# Side-chain changes in a minibinder against beta carbonic anhydrase 3

Beta carbonic anhydrase 3 of Arabidopsis thaliana belongs to an enzyme family that interconverts carbon dioxide and bicarbonate. The site comprises an exposed strand near its C terminus and the neighbouring helices. The 70-residue starting binder pairs its first strand with that strand and lays its second helix alongside. All structures and binding outcomes here are computed rather than measured.

Target sequence: AKIKKLTDELEELDSNKLDAVERIKSGFLHFKTNNYEKNPTLYNSLAKSQTPKFLVFACADSRVSPSHILNFQLGEAFIVRNIANMVPPYDKTKHSNVGAALEYPITVLNVENILVIGHSCCGGIKGLMAIEDNTAPTKTEFIENWIQICAPAKNRIKQDCKDLSFEDQCTNCEKEAVNVSLGNLLSYPFVRERVVKNKLAIRGAHYDFVKGTFDLWELDFKTTPAFALS

Starting binder: MSLLKEYDNLTFDIRAERLEKGEEVAEVTLTIRIDEDGNVVRTIRVERDSDDVGNLERLADILVDVFVNQ

Folding the sequences together gives this model.
């Protein structure tokens, strides 16, 4: 009786550990059977190279997956996920992981579009809007330092939208933080050059998973040469 | 400022669409140029107004900062 009880307890511990492993296994086997094996032309092509048309910045939030909400096929989008879908300004010494994630798809893979997707109920934006000015980071030092990338968005929304509820201010800031990131994209020389030459388009977006809506905004960049003749 | 020296003006058409309806909901045109006295002049014109236009006007302000001050 005592030996049987101990054996049962060991099997239960082993089963709890395997629940996560079994989830991974079953997930991959489902993908292999229903996607990989059914698309040999696609995967033979992907084994040779990648030619994505999109570079996508999206939040790491588990409710936002760019490939799911936009139905991207594998190989279509080079996807970067971080807290609150932020792009820092150009700096050779800071956030080099983001710099590399921009440089490779743009200069090596020649993507034609950059898409920055904000989203509803973004915890990072809510945190940014809730931080009191001139306070030192608290227990979430990395998060608080990171979201300061979009402090200009918070400042603008607090000024422009002071009469709105906190919830509505956060929604507006979700979009304004995308705009800050679009401006920061243009601080990268290899982005700005391609945008002005119409070889790269940049777009902002907001996915609202409460309402099931997707807002997209884009800019068409035009220039007139210093000489009036074209 | 360097791009303004290469071009007479910079013009952006900034458009927003709510995709589930395929409906354009806002549009703004931003023009940045140097006038005859050497001053930077910016013009923001609302082409399609809505509750969403404020987002685009703020983006236009960001673009002015990027191309004039950087």
């Amino acid at each position: 009786a005592k030996i049987k009880k101990l054996t049962d307890e060991l099997e239960e511990l082993d089963s709890n550990k395997l629940d996560a492993v079994e989830r991974i296994k079953s997930g991959f086997l489902h993908f292999k059977t229903n996607n990989y094996e059914k698309n040999p032309t696609l995967y033979n092509s992907l084994a040779k190279s990648q030619t994505p048309k999109f570079l996508v910045f999206a939040c790491a939030d588990s409710r936002v997956s760019p490939s799911h909400i936009l139905n991207f096929q594998l190989g279509e989008a080079f996807i970067v996920r971080n807290i609150a879908n932020m792009v820092p300004p150009y700096d050779k010494t800071k956030h080099s992981n983001v710099g590399a994630a921009l440089e490779y798809p743009i200069t090596v893979l020649n993507v034609e579009n950059i898409l920055v997707i904000g989203h509803s109920c973004c915890g990072g934006i809510k945190g940014l809007m809730a931080i009191e000015d001139n306070t030192a980071p608290t227990k979430t030092e990395f998060i608080e330092n990171w979201i300061q990338i979009c402090a200009p968005a918070k400042n603008r929304i607090k000024q422009d939208c002071k009469d709105l509820s906190f919830e509505d201010q956060c929604t507006n800031c979700e979009k304004e933080a995308v705009n800050v990131s679009l401006g920061n994209l243009l601080s990268y020389p290899f982005v700005r050059e391609r945008v002005v030459k119409n070889k790269l388009a940049i777009r902002g977006a907001h996915y609202d998973f409460v309402k099931g809506t997707f807002d997209l905004w884009e800019l068409d960049f035009k220039t007139t040469p210093a000489f009036a003749l074209s | 400022m360097s791009l303004l020296k290469e071009y007479d003006n910079l013009t952006f058409d900034i458009r927003a669409e709510r995709l589930e309806k395929g409906e354009e909901v806002a549009e703004v045109t931003l023009t940045i140029r140097i006038d005859e006295d050497g001053n930077v002049v910016r013009t923001i014109r609302v082409e399609r107004d809505s509750d969403d236009v404020g987002n685009l006007e703020r983006l236009a302000d960001i673009l002015v900062d990027v191309f004039v001050n950087q």

## The paired strand and adjoining loop

Trial 1 makes E17->I, where the binder's backbone hydrogen-bonds to target L216. With this change, predicted binding holds steady, and the starting design remains the running best. Isoleucine keeps the bond and adds side-chain contact with L216, to no evident benefit.

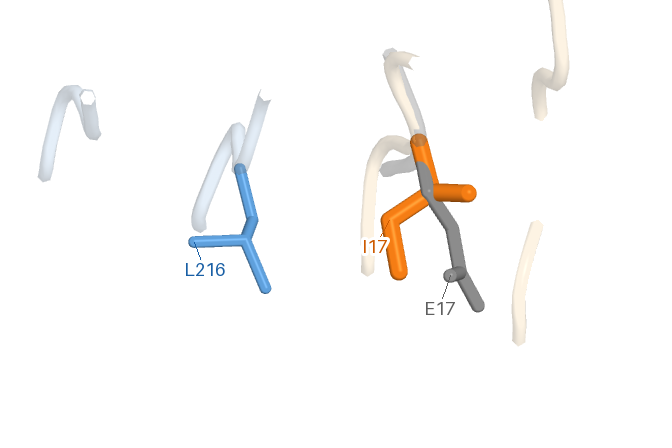
E17->I beside target L216, with the old side chain gray, the new one orange and target residues blue. The close-ups each come from a single predicted structure, whose polar contacts are dashed; the description keeps to bonds found in a majority of the models.

Trial 2, E20->W, replaces a loop residue resting on target T213. The prediction places it level with the running best, which stays. The binder shifts, and tryptophan meets target F214 while its backbone bonds to L216, apparently an even trade.

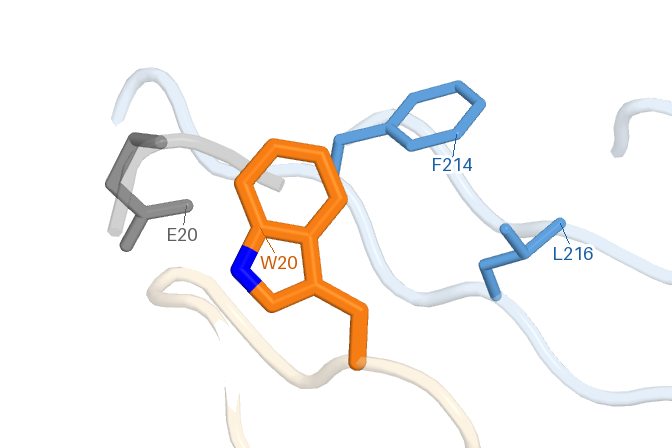
E20->W with target F214 and L216, the old binder overlaid on the new pose.

Trial 3 is T11->Y + I14->S; threonine pairs with target K222, and isoleucine only grazes E218 and L219. Predicted affinity stands below that of the running best. Tyrosine adds packing against K222, serine stays marginal, and binder R15 loses its salt bridge to target E218. Serine may support the strand less well than isoleucine.

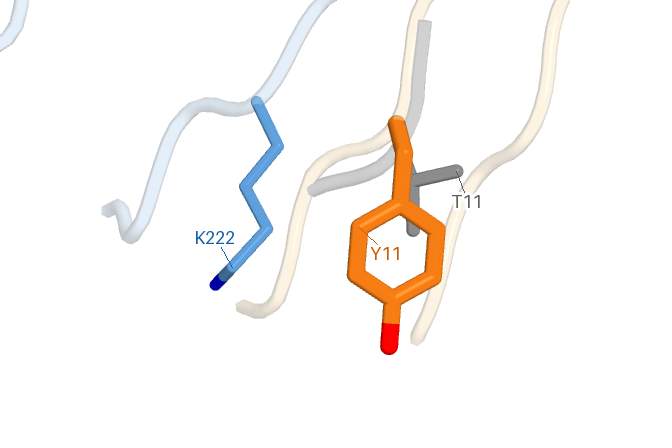
T11->Y beside target K222.

Trial 4 makes D8->E, where aspartate pairs with target T224 and touches A226. Modelled binding tightens, and the change is carried forward. Glutamate retains the backbone bond and reaches target L229. Its greater length, or better tolerance of strand geometry, may help.

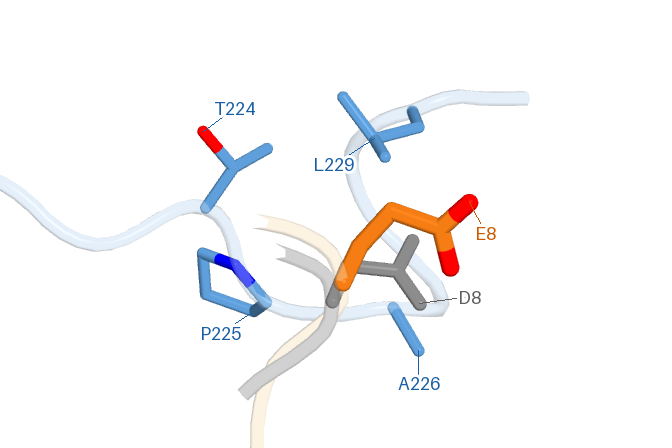
D8->E with target T224, A226 and L229.

## The second helix and the strand beside it

Trial 5 combines Y7->N + N55->D + V66->R. Tyrosine touches target T223 and P225; in the binder's second helix, asparagine hydrogen-bonds to target N179 and valine covers G183 and L186. The prediction puts this design far below the running best. The new asparagine bonds to the target's A226 backbone, aspartate trades N179 for a salt bridge with R156, and arginine bonds to G183 and N184. These polar contacts may not repay the lost bonds to N179 and between binder E8 and target T224.

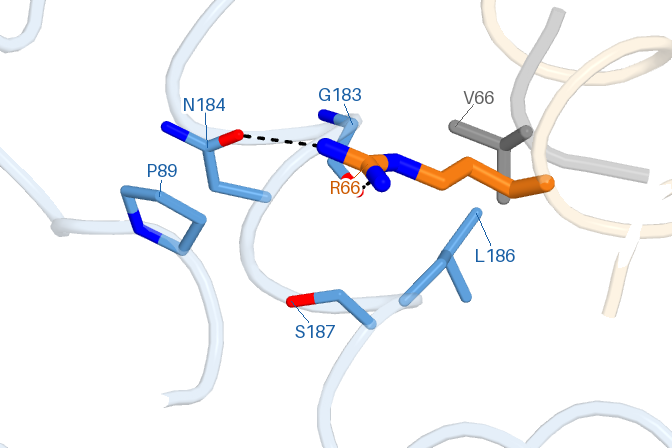
V66->R among target G183, N184, L186 and S187.

Trial 6, F12->I + R15->S, alters the strand: phenylalanine lies against target L219 and F221, and arginine forms salt bridges with E218 and D220. Predicted affinity stands slightly above that of the running best, and both changes are kept. Isoleucine preserves the hydrophobic contacts, while serine retains only the backbone bond to target E218, suggesting that the salt bridges are dispensable.

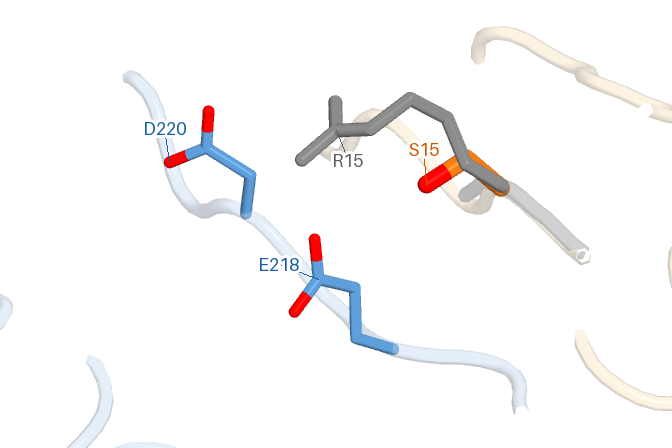
R15->S opposite target E218 and D220.

Trial 7 is Y7->F + I12->F + N55->L. On the target, tyrosine touches V196 and T223, isoleucine L219 and F221, and asparagine K175 and N179. With these changes, modelled binding loosens. Binder F7 meets target T223 and T224, and binder F12 misses L219. Leucine gains target W217 but cannot make the side-chain bond to N179. Any of these could contribute.

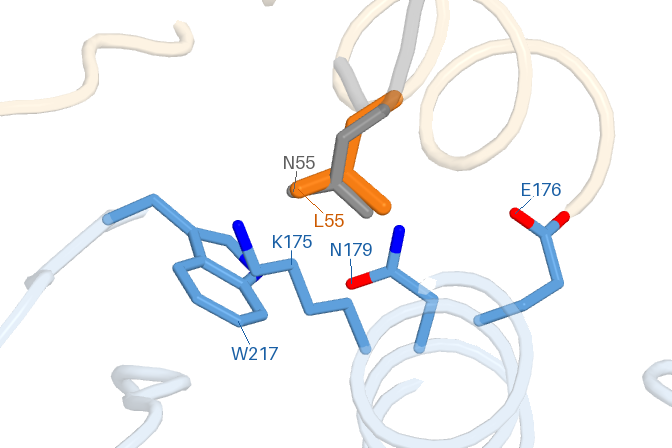
N55->L with target K175, N179 and W217.

Trial 8, Y7->Q, removes the loop's ring from target V196 and T223. It is computed to be level with the running best and is not kept. Glutamine's backbone bonds to target A226, and the second helix gains contact with target L186, possibly compensating.

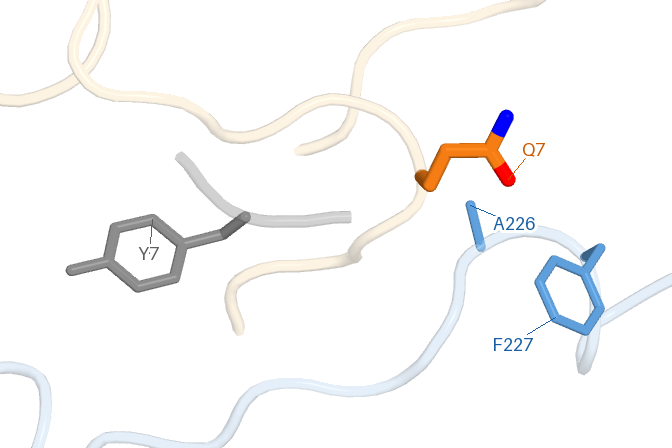
Y7->Q with target A226 and F227, the old binder overlaid on the new pose.

Trial 9 makes L10->S + R58->K. Leucine sits against target F221 and T223; arginine lies along target R156 and I157 and forms salt bridges with D160 and E176. Expected affinity falls far below that of the running best. Serine keeps only F221, and lysine touches R156 and E176 without either bridge. Lysine probably cannot replace arginine's broad charged group, although losing leucine may also matter.

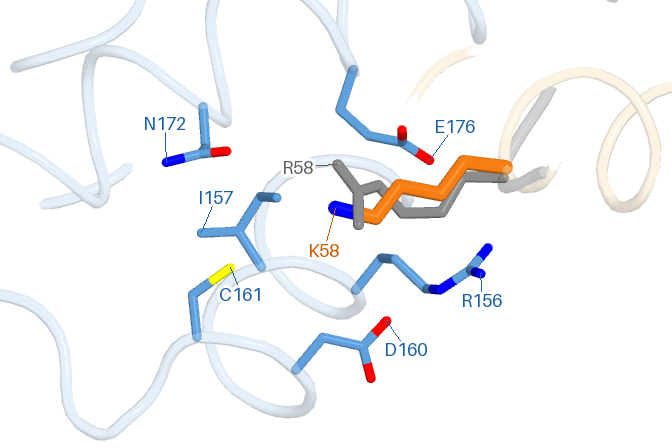
R58->K among target R156, I157, D160 and E176.

Trial 10, T11->H, changes the strand residue paired with target K222. Predicted binding is steady, so threonine stays. Histidine keeps the backbone bond and leans on K222, suggesting that extra packing here offers little.

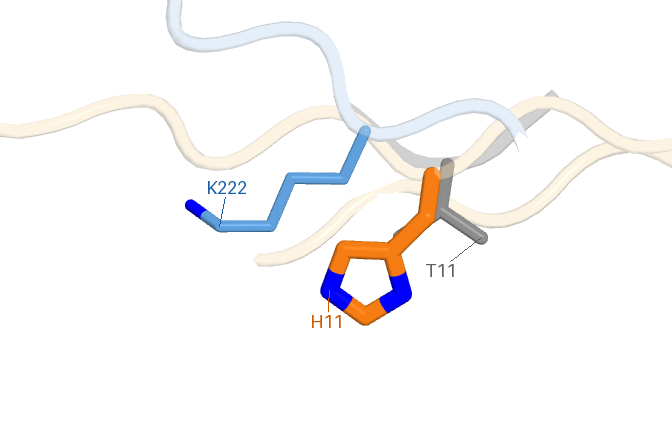
T11->H beside target K222.

Trial 11 is D13->W + N55->H. Aspartate pairs with target D220, close to its like charge, and forms a salt bridge with K222; asparagine engages target K175 and N179. The prediction places the pair below the running best. Tryptophan keeps only the backbone bond, while histidine preserves the N179 bonds and adds target W217. The lost salt bridge or the added bulk may be responsible.

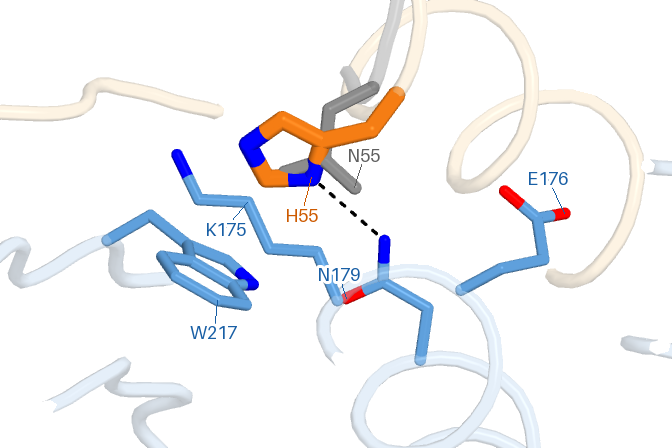
N55->H with target K175, N179 and W217.

## The strand ends and both helices

Trial 12 makes E8->L, at the position paired with target T224. Computed affinity stands level with that of the running best, and glutamate stays. Leucine loses the backbone bond but contacts target A226 and L229, so a negative charge seems unnecessary here.

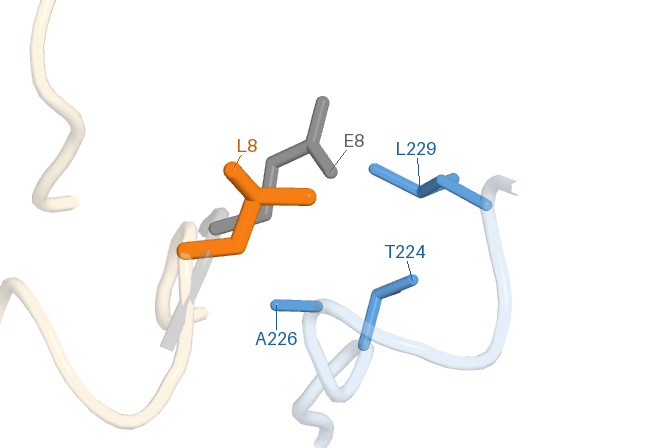
E8->L with target T224, A226 and L229.

Trial 13 combines L3->I + I12->F + S15->V. Leucine, in the first helix, touches target R192; isoleucine contacts L219 and F221, and serine pairs with E218. Introducing them loosens predicted binding. Binder I3 moves to target V196, valine keeps the pairing, and phenylalanine again misses target L219. Together with trials 6 and 7, this suggests that isoleucine fits position 12 better, though no trial isolates it.

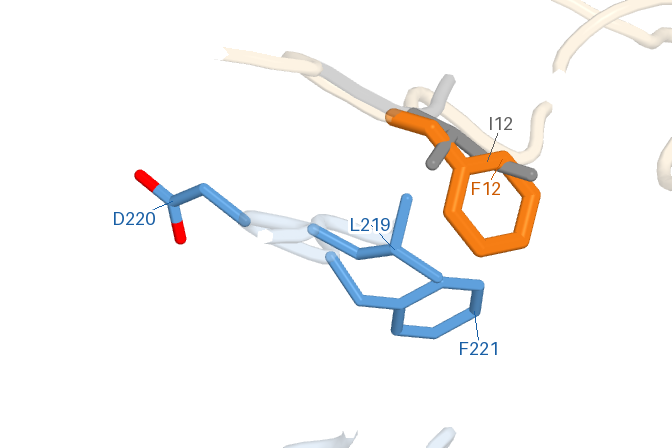
I12->F against target L219, D220 and F221.

Trial 14, A16->F, enlarges a strand residue resting on target W217. The prediction ranks it level with the running best, and alanine stays. The ring adds contact with target D215, perhaps offset by binder N55 losing its K175 contact and side-chain bond to N179.

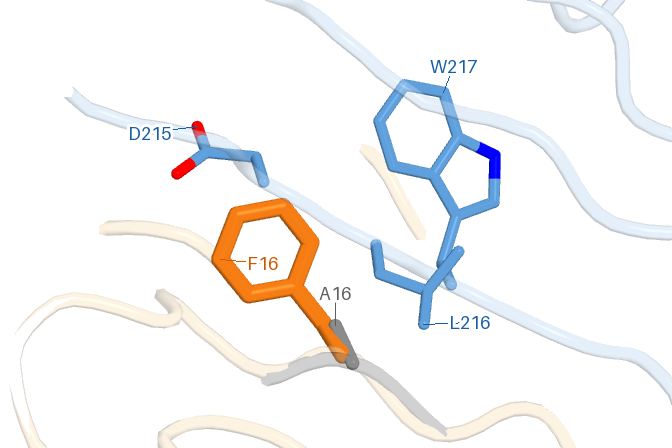
A16->F beside target D215 and W217.

Trial 15 is L3->Q + N55->M + I62->S. On the target, leucine touches R192, asparagine K175 and N179, and isoleucine N179 and V180. Predicted affinity stands far below that of the running best. Glutamine finds no lasting partner, methionine exchanges the N179 bonds for contact with target W217, and serine merely brushes target R156. A weakened hold on the target's helix is a plausible cause.

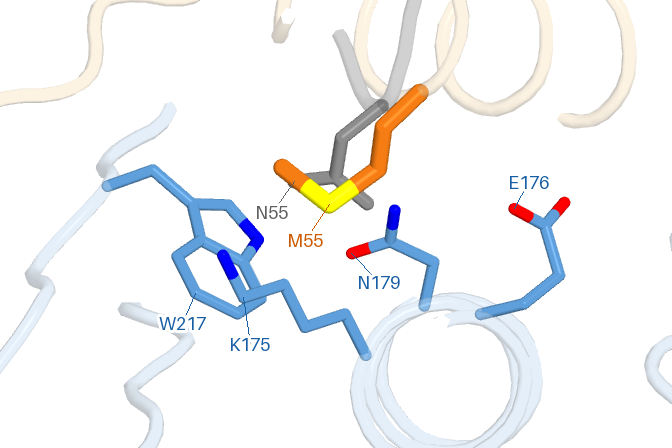
N55->M with target K175, N179 and W217.

Trial 16 makes A16->H + L19->F + N55->W, at residues touching target W217, F214, and K175 with N179, respectively. Modelled binding becomes far looser. Histidine bonds to target D215 and phenylalanine adds L216, but tryptophan leaves N179 for W217. Large side chains at binder positions 16 and 55 may crowd the same patch.

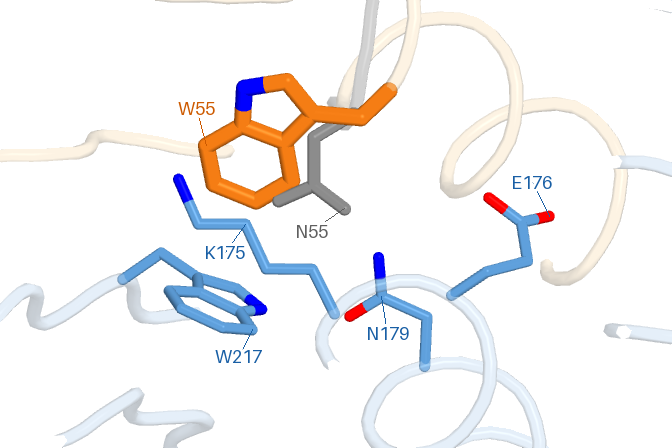
N55->W with target K175, N179 and W217.

Trial 17 combines L3->E + N9->E + S15->A. Leucine touches target R192, asparagine skims K222 through T224, and serine pairs with E218. The prediction places this design above the running best, and all three changes are kept. Binder E3 forms a salt bridge with target R192 and touches V196, binder E9 pairs with target T224, and alanine retains the backbone bond. Charge complementarity and firmer pairing may both contribute.

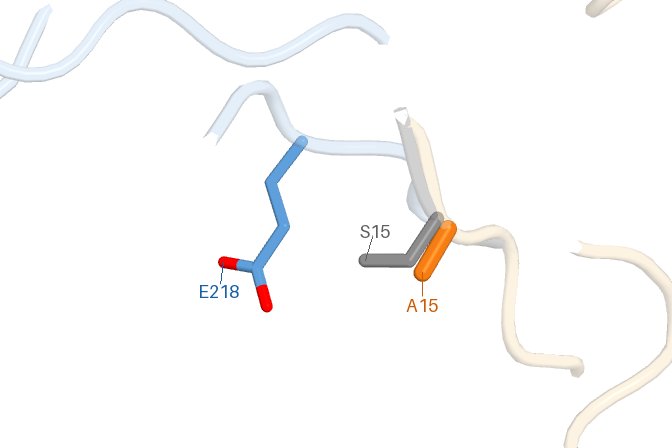
S15->A opposite target E218.

## The whole interface

The best design carries L3->E + D8->E + N9->E + F12->I + R15->A. It is predicted to bind far better than the start, with a confidently modelled interface.

Best binder: MSELKEYEELTIDIAAERLEKGEEVAEVTLTIRIDEDGNVVRTIRVERDSDDVGNLERLADILVDVFVNQ

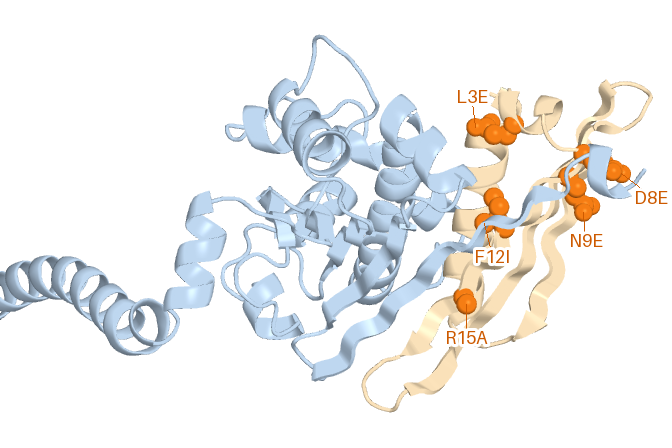
The final complex, with the target pale blue, the binder pale orange and side chains that differ from the start as orange spheres.

The predictions favor a binder whose residues 8 to 19 pair, backbone to backbone, with target T224 to F214. Along this stretch they favor glutamate over aspartate at 8, isoleucine at 12 against target L219 and F221, and a small residue at 15. Glutamate at 9, and at 3 facing target R192, also appears suitable. Of these preferences, only that at 8 rests on a single change. Extra packing at binder positions 11, 16 and 17 brings no predicted gain.

On the second helix, the predictions favor keeping asparagine at 55 beside target N179, arginine at 58 bridging target D160 and E176, and hydrophobic isoleucine at 62 over target V180. They argue against replacing binder N55, shortening R58, or putting serine at 10, 14 or 62: every design that does so is predicted to bind less well, although each also carries other changes.